The target is bacterial small ribosomal subunit protein bS16.

Target sequence: MPVKMRLKRLGTKKRPCYRIVVADVRSPRDGQVVEEVGLYQPLTDPATIEINEEAAIKHIMNGVMPTQTVKGLLKKKGILAKIHELKSKKK

Starting nanobody sequence: QVQLVESGGGLVRPGGSLRLSCAASGSISSFFAVGWYRQAPGKQRELVARIAIDGGIGYADSVKGRFTISRDNAKNAVYLQMNSLKPEDTAVYYCNAVSLDGDYIEYWGQGTQVTVSS

Computed backbone of the complex, before any changes:
Amino acid sequence: MPVKMRLKRLGTKKRPCYRIVVADVRSPRDGQVVEEVGLYQPLTDPATIEINEEAAIKHIMNGVMPTQTVKGLLKKKGILAKIHELKSKKK
Amino acid sequence: QVQLVESGGGLVRPGGSLRLSCAASGSISSFFAVGWYRQAPGKQRELVARIAIDGGIGYADSVKGRFTISRDNAKNAVYLQMNSLKPEDTAVYYCNAVSLDGDYIEYWGQGTQVTVSS
């Protein structure tokens, strides 16, 4: 697969912030991305997990593979369950 | 499954110091975040300090300059050095860890009481 859904580190050294992105695996990690679909901030209280559900579902249904860390965030937000449900409705 | 066990709590006078330890039953080097929360009577649990997997460290404003978080991956331990303690630091302190390996899992310790009183 030439495209993956992964975390991209942003922010300063003192405040780590991660975008959830769809990016070509051949692109540099600091390079352009196909789309930003979410935000993860591990140091906020509570930790911030914001995912554009429609965009994430669209890409995964089109064959984009999430990394294990992104899969954990998608599962936490119930998005993997919704994808499974949508696939079950397509015969 | 990882278990977290806190130790080092106790009674201390204002201005004193305590060092909290959190022992993990498994490796902590891959945890996306590890840290300390506290809950005082009648208040909500609040973040005190956390270390993210990339090395970033966050502190609550109320403890900056007085508390220092660290971790020792070889010993699977997280530490909180608490200096210049105040009565408002009195709380149960909890160790917390976040795993992101196909699933989002939070682990919590049972807590250790810290009491700052004259």

All structures and binding effects described here are predicted, not measured.

Trial 1. The binder's D54, in CDR2, forms a salt bridge with target R9 and a hydrogen bond with target Y18. What does D54N do?

Result: Predicted affinity decreases sharply, and the starting design remains the incumbent, the best so far. The variant has no reliable pose. Asparagine keeps the shape but loses the charge, suggesting that R9 needs an acidic partner.

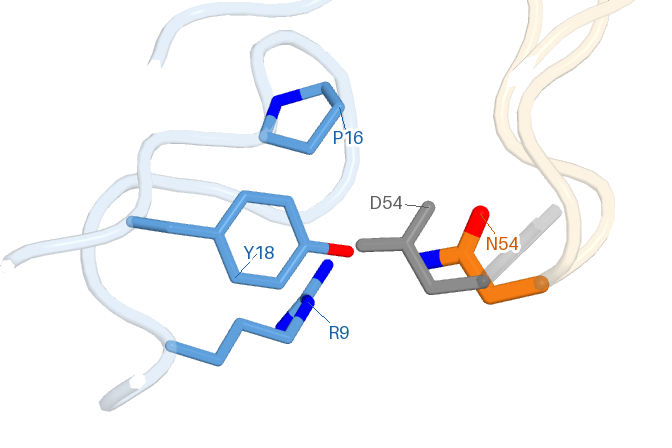
D54N laid onto the earlier pose, with the old side chain gray, the new one orange, and target R9, P16 and Y18 blue. Dashes in these pictures mark polar contacts in a single prediction; only those that persist from model to model count as bonds in the text.

Trial 2. In CDR3, G102 makes a backbone-to-backbone hydrogen bond with target Q68. How does G102Q fare?

Result: The swap is predicted to be damaging, and the binder cannot be placed with confidence. Glycine may allow a loop shape that glutamine disfavors.

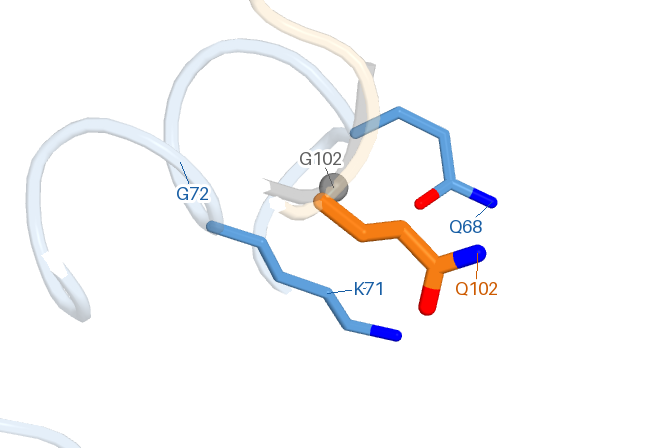
G102Q beside target Q68, K71 and G72.

Trial 3. Its CDR3 neighbor D101 only grazes target Q68. What follows from D101Q?

Result: The variant is less likely to bind, by the model, and its pose is uncertain. So faint a contact does not explain the loss.

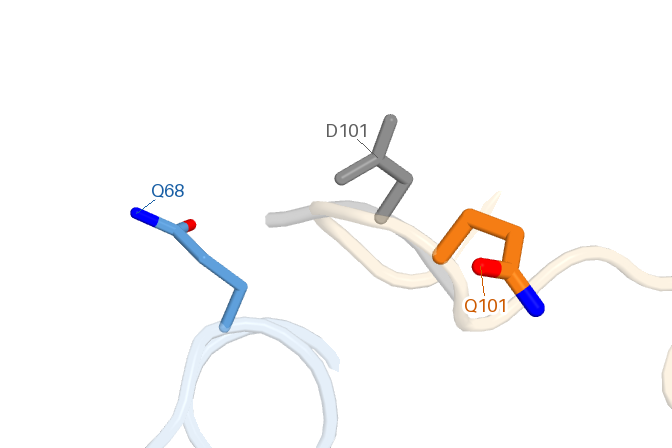
D101Q with target Q68.

Trial 4. G58 in CDR2 lies just within reach of target L43. What happens with G58E?

Result: Predicted affinity decreases steeply, leaving no dependable pose. A long, charged side chain may fit poorly beside the nonpolar leucine.

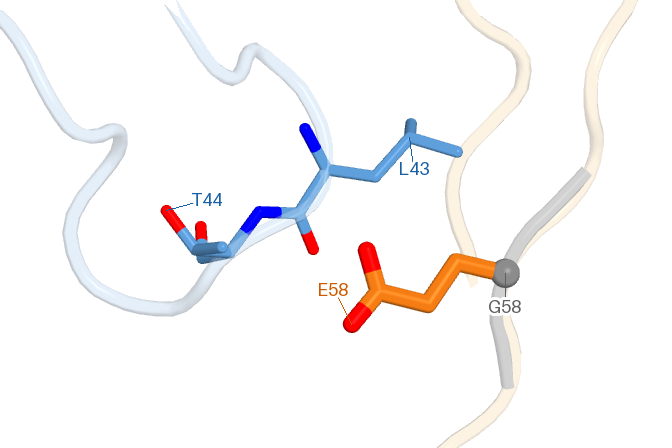
G58E laid onto the earlier pose, near target L43 and T44.

Trial 5. D103 in CDR3 rests against target K75 and forms a salt bridge with it. What is the effect of D103E?

Result: The swap is predicted to be tolerated, with no real change, and is not kept. Both contacts survive, probably because a flexible lysine can reach either acid. Binder R50 gains contact with target L43, and binder D101 a hydrogen bond to target Q68, without net benefit.

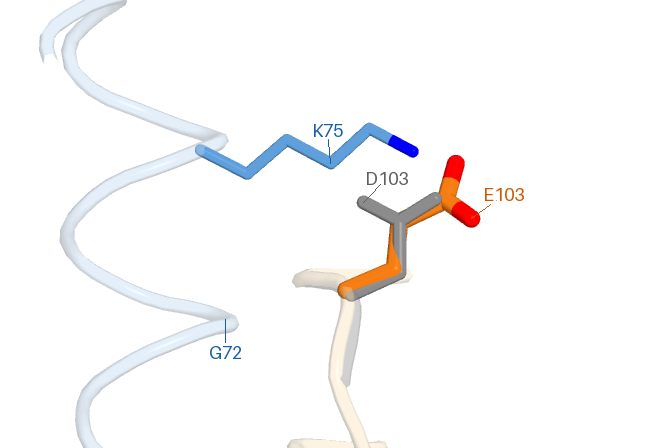
D103E next to target G72 and K75.

Trial 6. R50 in CDR2 donates a hydrogen bond to the backbone of target P42. How does R50W compare?

Result: The modelled interface improves, and this variant becomes the incumbent. In a shifted pose, W50 lies against target K14, R15, P16 and L43 and hydrogen-bonds to the K14 backbone. Binder L47 stops packing against target D45, as does binder A52 against target L43. The broad ring probably covers these loops better, and removing a positive charge near basic residues may also help.

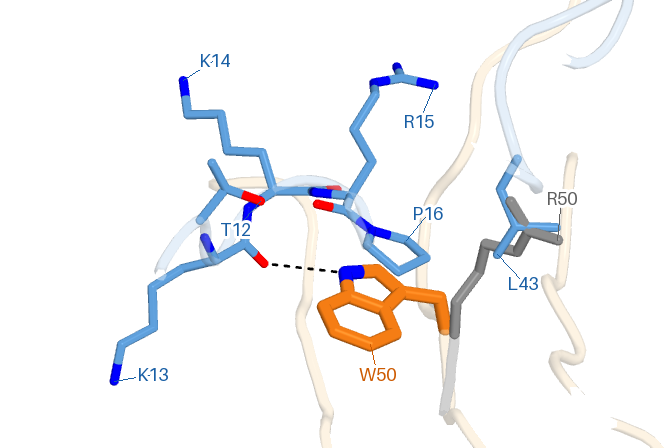
R50W with the old binder laid onto the new pose, among target K14, R15, P16 and L43.

Trial 7. Y104 in CDR3 now nestles among target Y40, I49, L73 and K76. What does Y104D bring?

Result: The variant is far less likely to bind, by the model. No trustworthy pose emerges, but a short, charged group seems ill suited to this largely hydrophobic patch.

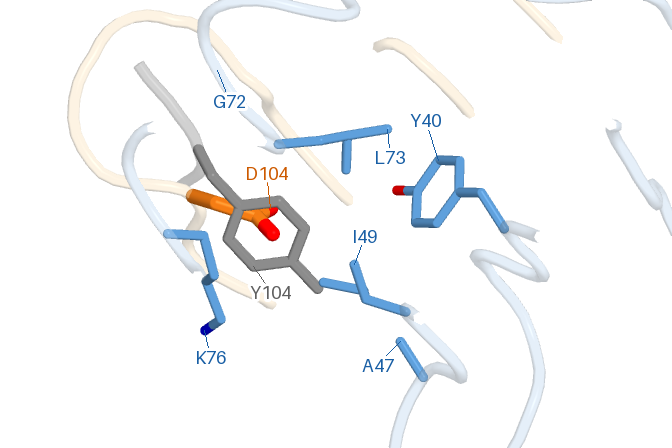
Y104D facing target Y40, I49, L73 and K76.

Trial 8. Binder D54 still pairs with target R9 and hydrogen-bonds to target Y18, lying against both. How does D54L perform?

Result: It is predicted to be severely damaging, and the pose is unresolved. Leucine can make neither polar bond, and like asparagine it presumably leaves R9 without a countercharge.

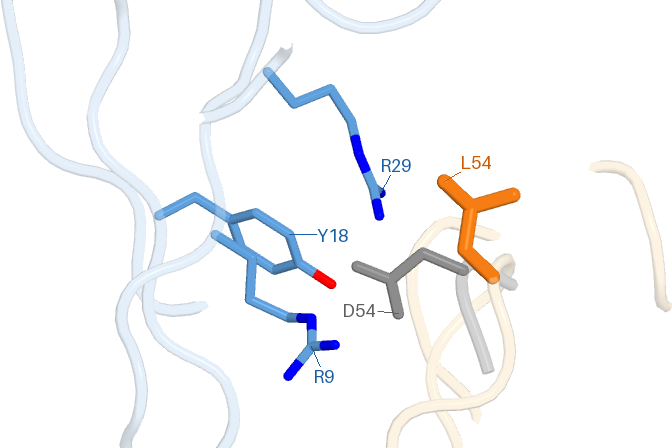
D54L laid onto the earlier pose, near target R9, Y18 and R29.

Trial 9. A52 in CDR2 makes only glancing contact with target Y18. What comes of A52E?

Result: Predicted affinity increases, and the swap joins R50W in the incumbent. E52 forms a salt bridge with target R9, hydrogen-bonds to target Y18 and leans on target P16. Binder D54 gives up its own two bonds, so the job passes from one acid to another. The gain may come from better geometry and the added proline contact.

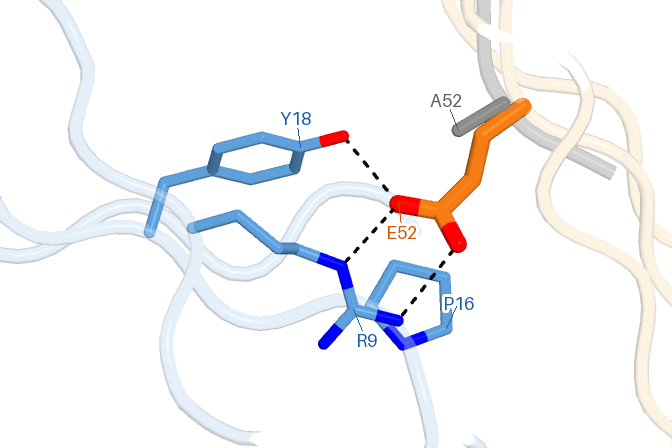
A52E with target R9, P16 and Y18.

Trial 10. G35 in CDR1 scarcely meets target L43. What does G35Q change?

Result: The modelled interface deteriorates greatly. Q35 presses against L43, but binder A33 loses its contacts with target P42 and L43. The added bulk may push that target loop out of its seat.

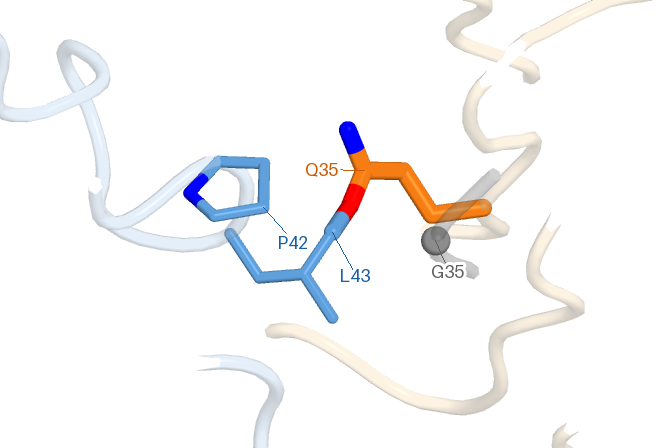
G35Q beside target P42 and L43.

Trial 11. Binder E52 bonds to target R9 and Y18 and touches target P16. Where does E52F lead?

Result: Predicted affinity decreases markedly, with no credible pose. Phenylalanine supplies neither the charge nor the hydrogen bond, which suggests that glutamate does more than fill space.

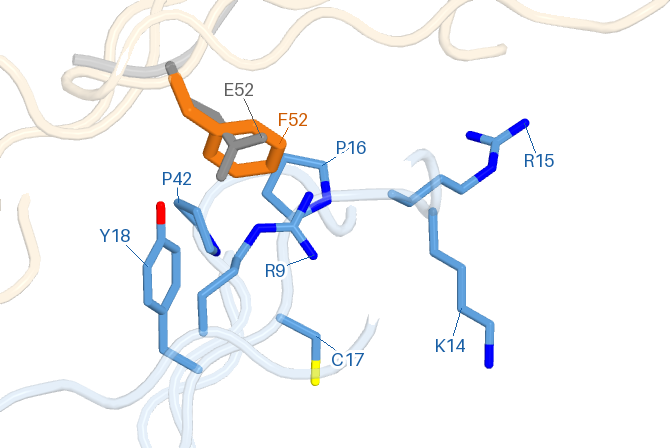
E52F laid onto the earlier pose, near target R9, P16 and Y18.

Trial 12. Binder G102 retains its backbone bond to target Q68. What about G102S?

Result: This variant is less likely to bind, by the model. The backbone bond persists, while binder L47 loses contact with target L43. Even a small side chain may strain the loop, though the contacts do not settle the cause.

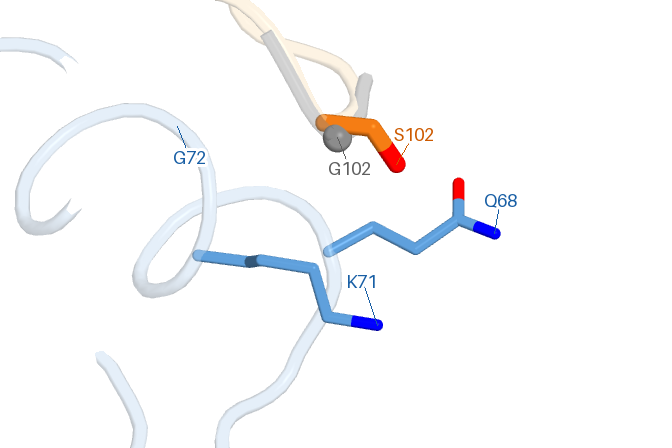
G102S near target Q68, K71 and G72.

Trial 13. L100 in CDR3 sits against target Y40 and the target helix at T69, G72 and L73. How does L100G turn out?

Result: The swap is predicted to be highly damaging, and the binder's placement becomes uncertain. Removing the side chain probably leaves a hydrophobic hollow unfilled.

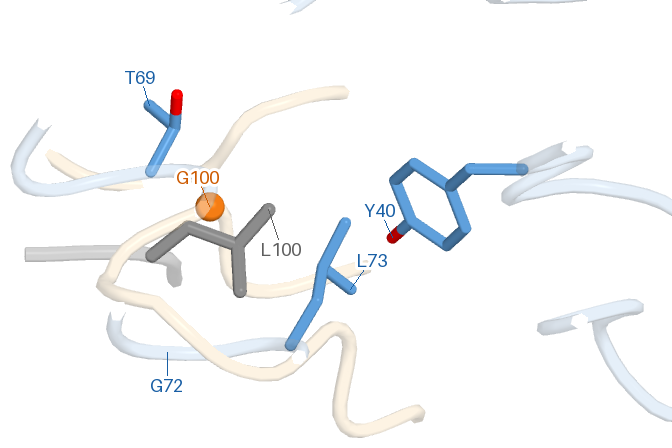
L100G laid onto the earlier pose, with target Y40, T69, G72 and L73.

Trial 14. Binder G102 meets target Q68 backbone to backbone. What does G102D do there?

Result: Binding becomes much less likely, by the model, and no clear pose is found. Aspartate may restrict the loop while adding a charge that is costly to shield from water.

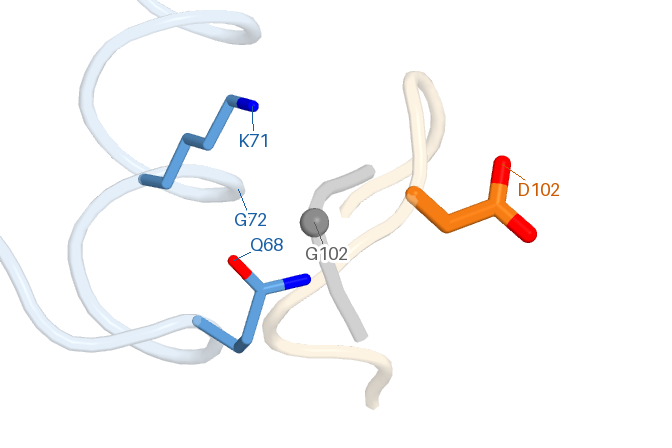
G102D laid onto the earlier pose, by target Q68, K71 and G72.

Trial 15. In the incumbent, Y104 contacts target I49, L73 and K76. How does Y104S fare?

Result: Predicted affinity decreases greatly, and the pose is unreliable. Serine keeps a hydroxyl but lacks the ring that likely provides the packing.

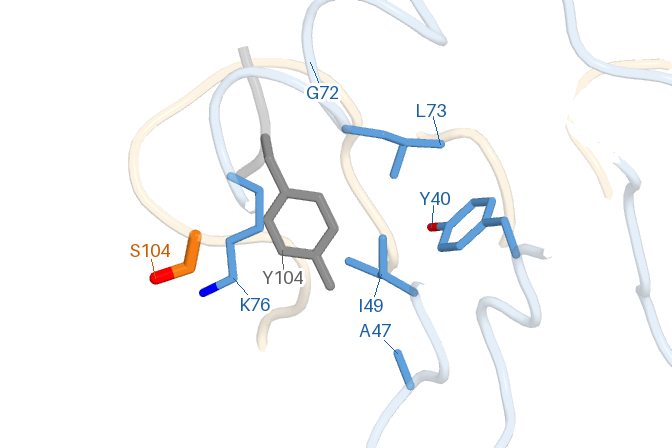
Y104S laid onto the earlier pose, near target I49, L73 and K76.

Trial 16. Binder L100 touches target Y40, T69, G72 and L73. What is the effect of L100I?

Result: The modelled interface deteriorates, though less than with glycine. I100 keeps the other contacts but misses L73. Isoleucine branches closer to the backbone and probably cannot reach as deep.

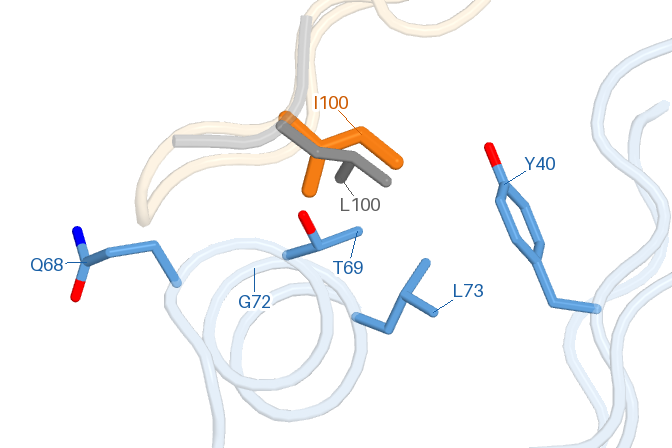
L100I against target Y40, T69, G72 and L73.

Trial 17. The same binder leucine lies between target Y40 and the helix bearing L73. What happens with L100N?

Result: It is predicted to be strongly damaging, with no convincing pose. Asparagine branches as leucine does, so its polarity is the likely problem.

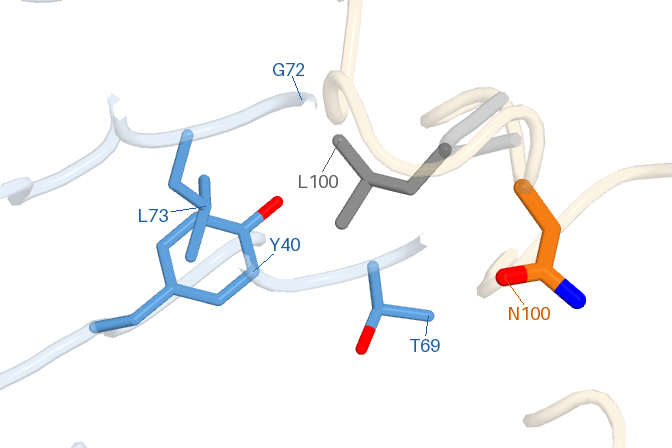
L100N laid onto the earlier pose, among target Y40, T69, G72 and L73.

Trial 18. Binder G102 holds target Q68 through its main chain. What follows from G102Y?

Result: The modelled interface deteriorates badly. The backbone bond disappears, and tyrosine merely brushes target Q68, K71 and G72. Its bulk probably keeps the loop away from the helix.

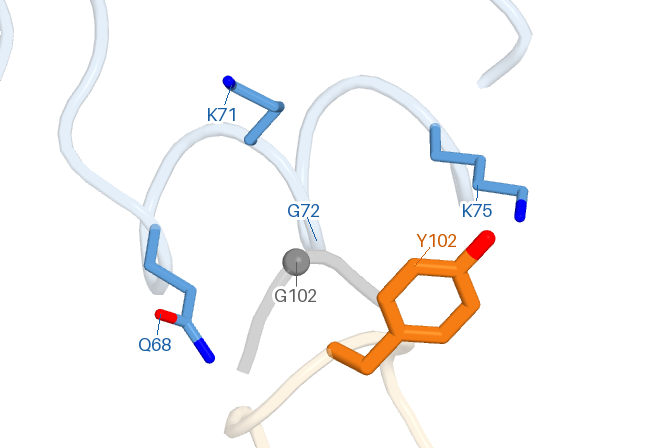
G102Y alongside target Q68, K71, G72 and K75.

Trial 19. The ring of binder Y104 rests on target I49, L73 and K76. How does Y104T compare?

Result: The variant is far less likely to bind, by the model, and cannot be positioned reliably. Like aspartate and serine, threonine seems too small and polar to cover this patch.

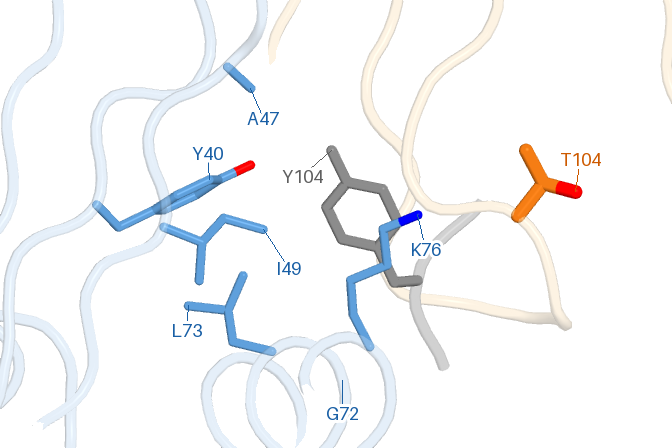
Y104T laid onto the earlier pose, facing target I49, L73 and K76.

The best design overall is R50W/A52E. Its predicted affinity increases greatly over the start, and its interface is modelled with moderate confidence.

Final sequence: QVQLVESGGGLVRPGGSLRLSCAASGSISSFFAVGWYRQAPGKQRELVAWIEIDGGIGYADSVKGRFTISRDNAKNAVYLQMNSLKPEDTAVYYCNAVSLDGDYIEYWGQGTQVTVSS

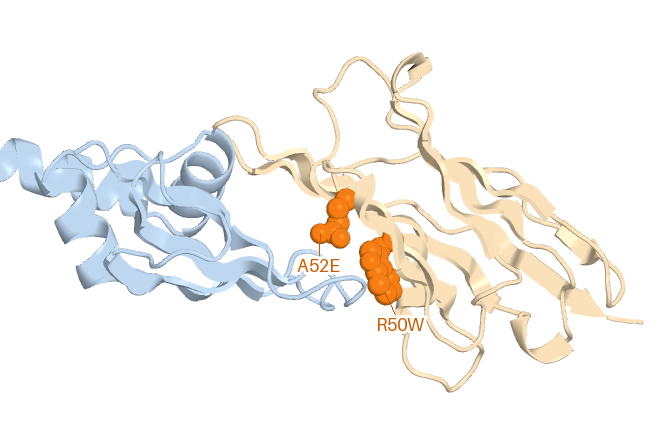
The final complex, with the target pale blue, the binder pale orange and the R50W/A52E side chains as orange spheres.

The predictions favor a binder that grips this target with both CDR2 and CDR3. In CDR2, they favor tryptophan at 50 against target R15, P16 and L43, and an acid facing target R9 and Y18. Glutamate at 52 takes over that role from D54, and neutral replacements for whichever acid holds it are predicted to be very damaging.

In CDR3, they favor leucine at 100 and a large aromatic at 104 on the hydrophobic surface around target L73, glycine at 102 beside the target Q68 backbone, and either acid at 103 for target K75. Binder F32, A33 and L47 add packing, while framework Y37 bonds to the target L43 backbone and framework R45 pairs with target D45, though no swap tests these five.

By the model, the things to avoid are small or polar residues at binder positions 100 and 104, even isoleucine at 100, glutamine at 101, and added side chains at glycines 35, 58 and 102.